The target is a putative DNA polymerase, possibly just one domain of it. The site is a mostly helical surface with adjoining loops, met by a 65-residue minibinder with two helices.

Target sequence: MSFLTKKQKVLLLVDVSNIMYKAMHIHKHLTKDDKFTGGIYGFMAQVNTAIRENEATHVVFCCDRKPYFREEGLSVDYKAGREKSPETEDRLAQTEDAVNELTAFFTKWEFEGLEADDLIAYAVHRYYHRFDKIIVQTSDTDPYQLFREGDTKLAFWKNQKDGLFTYDDFKEATGFTAGMEWLAQDAITGGHNGMGKGIVGYGPKRATDLILKRTVSIPQLLSIYPDAGYNFTVMQLPHHKISKYSGDIRLELTCMSRKDLTKFCLSYGIKMPPAWVESFTKVK

Starting binder: MSLKEFSELYEKAFKLYKKAYKRRSSSDEEDRILAAIIMYLFLKFSYRYYDIFRFFVALEDAEED

All structures and outcomes here are computed, and none is measured. Each round alters the reference, meaning the best design so far, and every substitution is in the binder.

## Round 1

Q: Y17, in helix 1, hydrogen-bonds to the backbone of target G229 and Y230 and rests against Y230 and T233. What does Y17W do?

A: No real change is expected, and the reference stays. Tryptophan keeps contact with Y230 but gives up T233 and the backbone bonds. New contacts from binder S7 and Y10 may offset the loss.

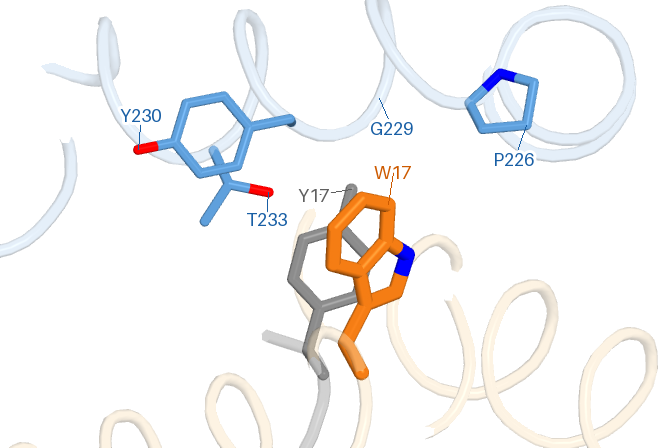
Y17W beside target G229, Y230 and T233, with the old side chain gray, the new one orange and target residues blue. Here and below, any dashes link polar atoms that lie close in one sampled model; the text follows the consensus of the predictions, so the two can differ.

## Round 2

Q: In helix 1, S7 hydrogen-bonds to target H240 and S243, while E11 bonds to H240 and touches K241. The terminal D65 has no lasting contact. How do S7G, E11D and D65Q fare together?

A: They are expected to help, and all three enter the reference. G7 only grazes the target, D11 bonds to and lies against H240, and Q65 reaches target R130. Binder F14 also gains H240, and V57 gains Y122 and H125. Smaller side chains may let helix 1 settle closer, but no single substitution can be credited.

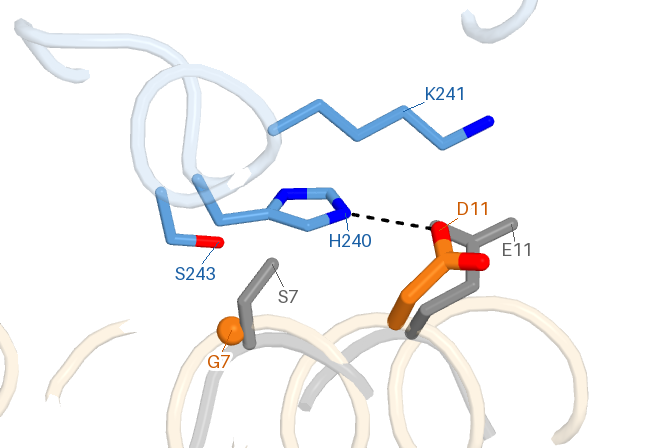
E11D and S7G with target H240, K241 and S243.

## Round 3

Q: G7 skims target H240 and S243. In helix 2, E60 hydrogen-bonds to target Y122, S246 and G247 and forms a salt bridge with R126, while D61 pairs with R126 and R130 and touches Y127. What follows from G7N, E60D and D61E?

A: This set is expected to hurt and is dropped. N7 touches S243, but D60 has no stable partner and E61 keeps only the R130 bridge. The charges are unchanged, so reach may be what matters, though the substitutions cannot be separated.

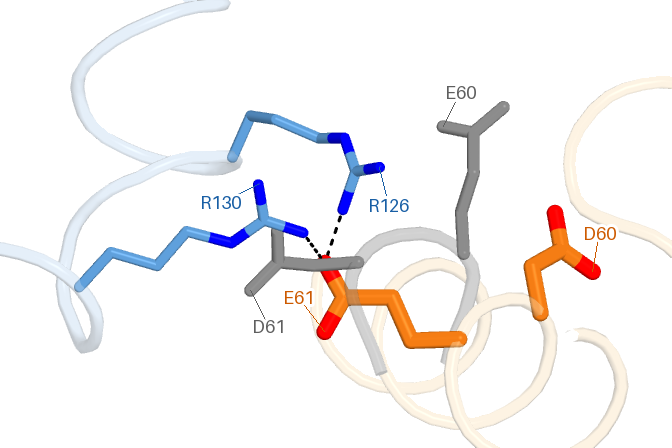
D61E and E60D near target R126 and R130, with the old binder superimposed on the new pose.

## Round 4

Q: K44, in helix 2, brushes target P219. What comes of reversing its charge with K44E?

A: The prediction hardly moves, so K44 stays. Glutamate settles against P219, while binder M39 loses target P226. Proline offers no charge to pair with, which may explain the indifference.

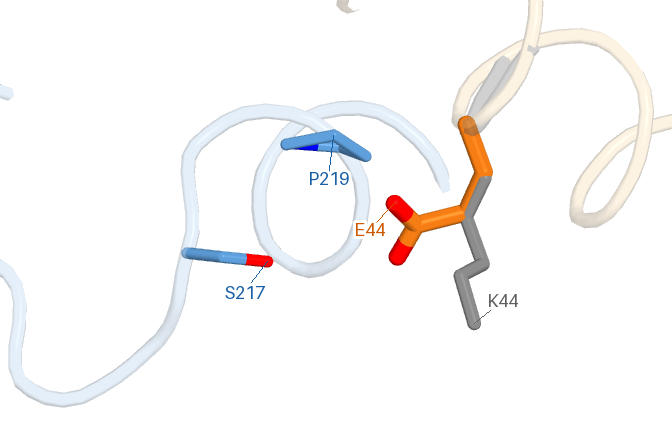
K44E near target S217 and P219.

## Round 5

Q: Y47, in helix 2, lies against target M180, I218 and P219. E60 has its polar links to Y122, R126, S246 and G247, and Q65 touches R130. What is the effect of Y47F, E60W and Q65S?

A: The combination is expected to hurt, and the reference holds. F47 keeps its neighbors and adds target F232, whereas S65 nearly lets go of R130. W60 rests on R126, S246 and G247 without the hydrogen bonds or salt bridge. Losing those bonds is a plausible cause, as in round 3, but position 60 is never changed alone.

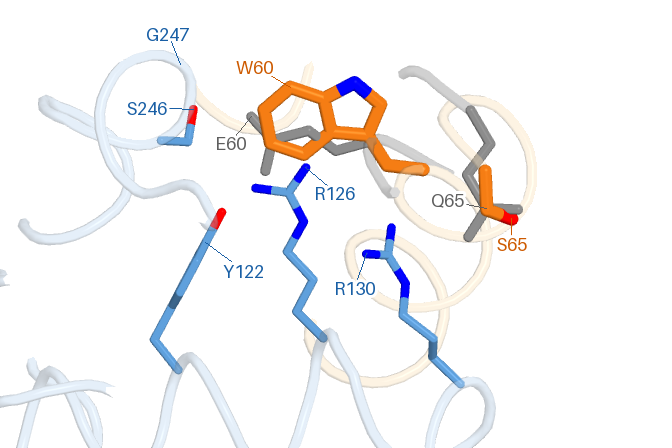
E60W and Q65S with target Y122, R126, R130, S246 and G247.

## Round 6

Q: V57, in helix 2, sits against target Y122, H125 and R126. How does the slightly larger side chain of V57I fare?

A: It is expected to make little difference and is not kept. Isoleucine retains H125 and R126 but loses Y122, as does binder E60. The extra carbon seems to be tolerated without improving the fit.

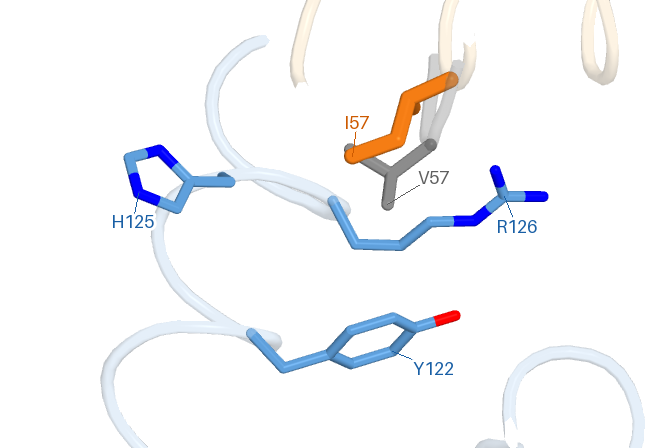
V57I beside target Y122, H125 and R126.

## Round 7

Q: Y10, in helix 1, hydrogen-bonds to target Q236 and touches H240. In helix 2, Y40 covers target P219, Q220 and S223, and L43 meets L222, S223 and G229. What happens with Y10S, Y40T and L43S?

A: Together they are expected to hurt, and none is adopted. S10 has no persistent contact, T40 just grazes S223, and S43 skims P219 and S223. Small polar side chains probably leave uncovered the surface that the rings and leucine buried, although each one's share is unknown.

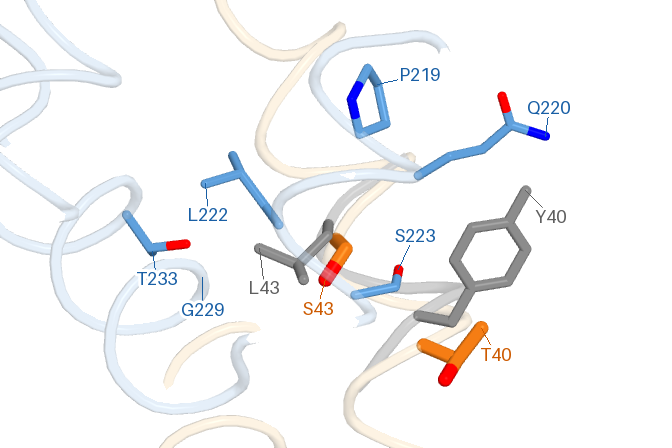
L43S and Y40T with target P219, Q220, L222, S223, G229 and T233.

## Round 8

Q: D11, in helix 1, hydrogen-bonds to target H240 and leans on it. What does D11S do?

A: The expected effect is neutral, leaving D11 in place. Serine still bonds to H240. Glutamate, aspartate and serine all make this bond, which suggests that a negative charge is optional here.

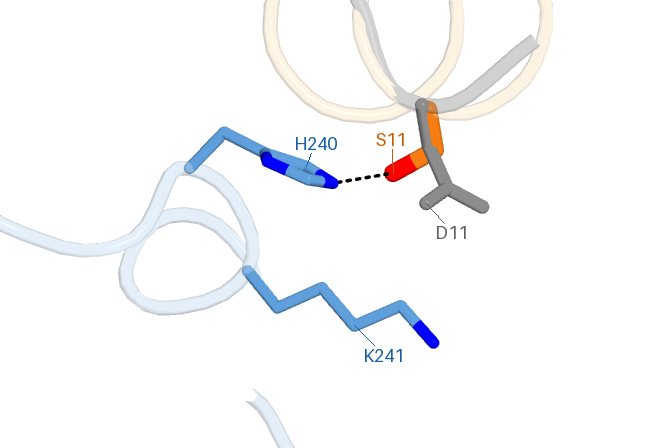
D11S near target H240 and K241.

## Round 9

Q: K4, early in helix 1, makes glancing contact with target S243 and S246. What is the result of K4M?

A: It is expected neither to help nor to hurt, and K4 remains. Methionine only brushes S243 and K244. The position probably lies too far toward the rim for its charge or nonpolar surface to matter.

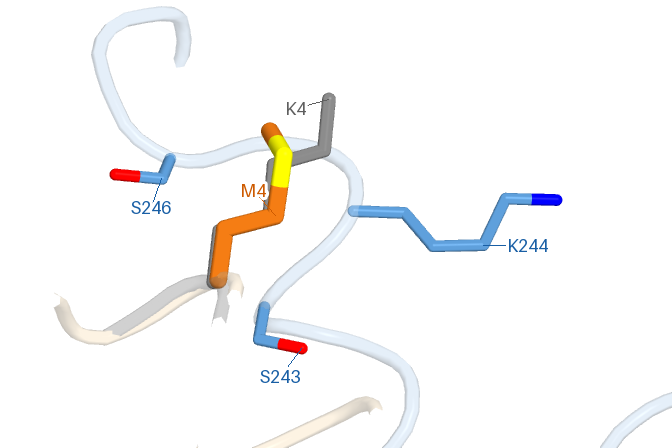
K4M near target S243, K244 and S246.

## Round 10

Q: Y17 still bonds to the backbone of target G229 and Y230 and touches Y230 and T233. How does Y17W fare in the current reference?

A: Here it is expected to hurt, so tyrosine stays. Tryptophan again touches only Y230, lacking the hydroxyl that likely reaches the backbone. The gains elsewhere seen in round 1 are absent, which may be why the same loss now carries a cost.

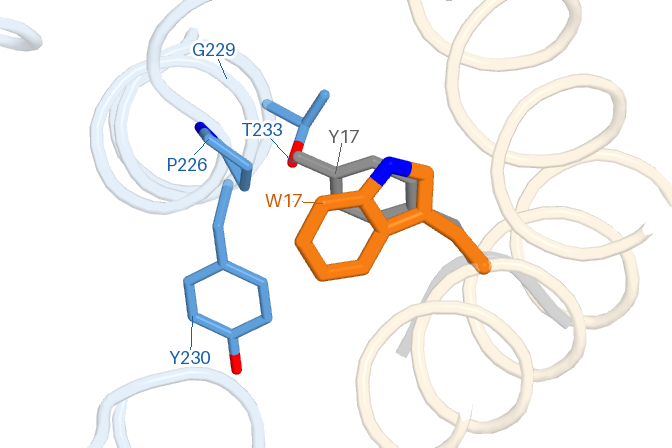
Y17W with target P226, G229, Y230 and T233.

## Round 11

Q: D61, late in helix 2, forms salt bridges with target R126 and R130 and touches Y127. What does D61Y bring?

A: Little change is expected, and D61 is retained. Tyrosine lies against R130, with the bridges gone. Ring contact with arginine may compensate, or the bridges may be worth little. Either way, their loss alone seems unlikely to explain round 3.

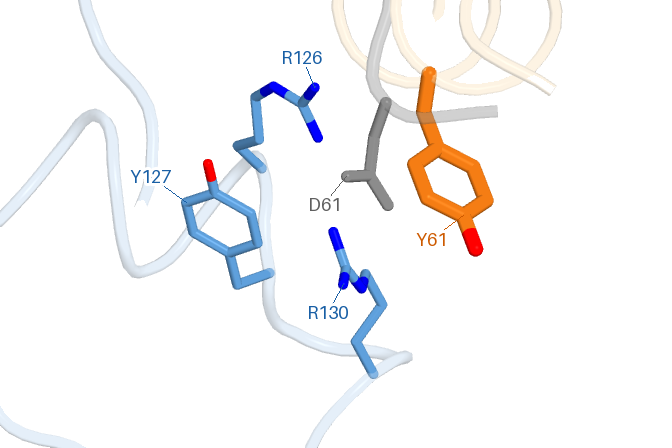
D61Y beside target R126, Y127 and R130.

## Round 12

Q: E8, in helix 1, has only faint contact with target S243. What happens when E8G removes its side chain?

A: The design is expected to do about as well as before, and the reference is unchanged. Glycine is just as marginal to S243, so the glutamate apparently adds little to the interface.

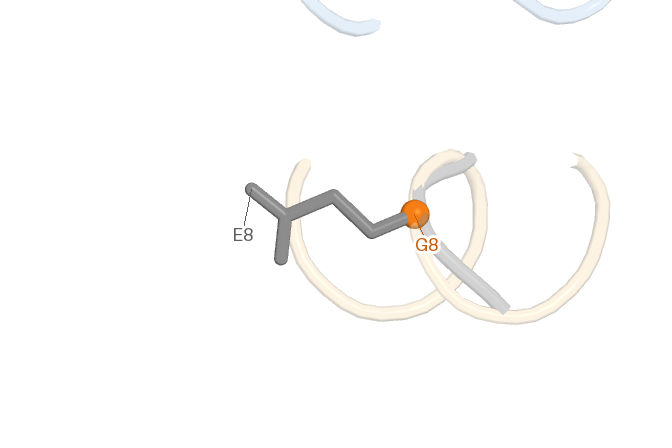
E8G, with no target residue near enough to be drawn.

## Round 13

Q: Y50, midway along helix 2, contacts target H125, Q145, L146, M180 and Q236, and hydrogen-bonds to Q145 and the backbone of L237. How does Y50Q fare?

A: This substitution is expected to help and joins the reference. Glutamine gives up L146 but keeps the other partners and adds a hydrogen bond to H125. Binder Y49 gains contact with target P238 and K44 with P219, while Y10 loses its bond to Q236. A flexible amide that both donates and accepts hydrogen bonds probably suits this partly polar pocket better than a bulky ring.

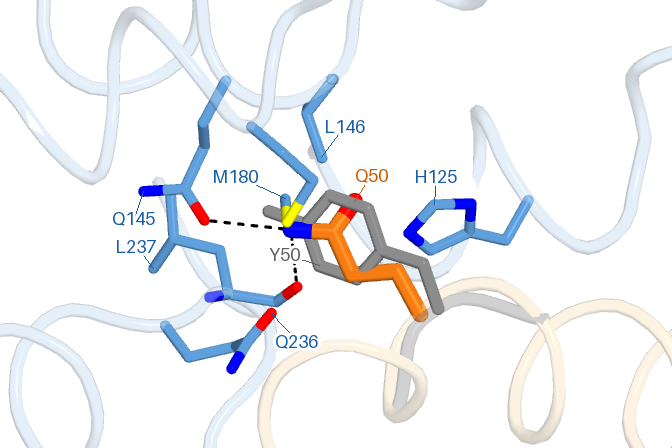
Y50Q among target H125, Q145, L146, M180, Q236 and L237.

## Round 14

Q: L43, in helix 2, now nestles against target P219, L222, S223 and G229. What comes of L43R?

A: Arginine is expected to hurt, and leucine stays. R43 hydrogen-bonds to S223 and keeps L222 but loses P219 and G229. Nearby, binder Y40 loses target P219 and Q220, and Y21 loses P226. A long, charged side chain likely disturbs this largely nonpolar patch more than the new bond repays.

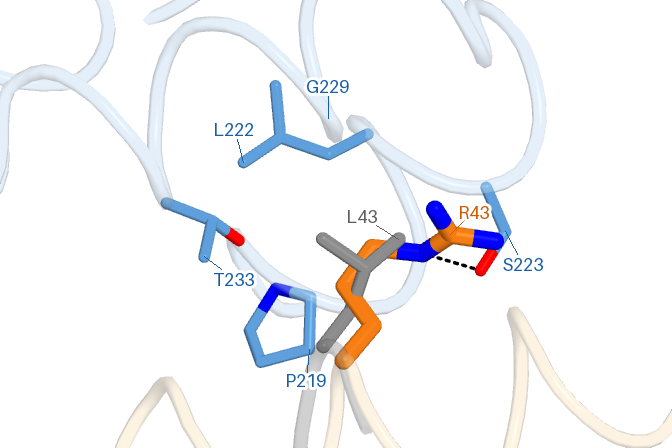
L43R with target P219, L222, S223, G229 and T233.

## What the target wants

The best design carries S7G, E11D, Y50Q and D65Q. It is predicted to improve on the start, with a confidently modelled interface.

Final binder: MSLKEFGELYDKAFKLYKKAYKRRSSSDEEDRILAAIIMYLFLKFSYRYQDIFRFFVALEDAEEQ

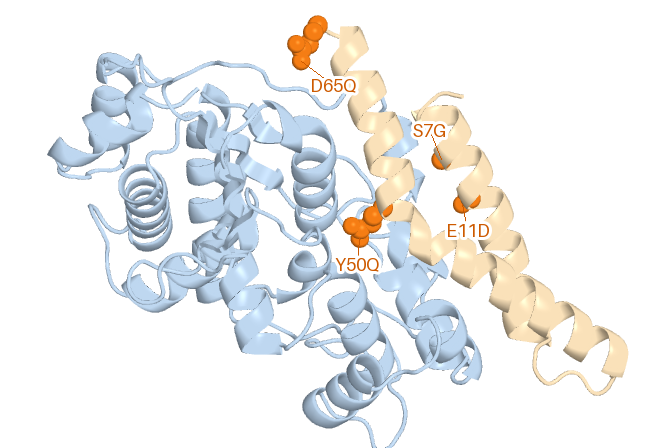
The final complex, with the target pale blue, the binder pale orange and side chains that differ from the start as orange spheres.

The predictions favor glutamine at binder position 50, bonding to target H125, Q145 and L237. They favor leucine at 43, against target P219 and L222, and lean toward tyrosine at 17, for the backbone of target G229 and Y230.

Evidence from combined substitutions is weaker, but it supports large aromatic residues at binder positions 10 and 40, glutamate at 60, and G7, D11 and Q65 as a set. Binder S46, Y49 and F53 line the target's Q236 to I242 stretch, and Y47 covers its M180 and I218, though none is tested alone. Positions 4, 8, 11, 44, 57 and 61 tolerate the single substitutions tried.

The predictions argue against arginine at 43, tryptophan at 17, and shrinking 10, 40 and 43 together. They also advise caution about giving up the polar contacts of binder E60.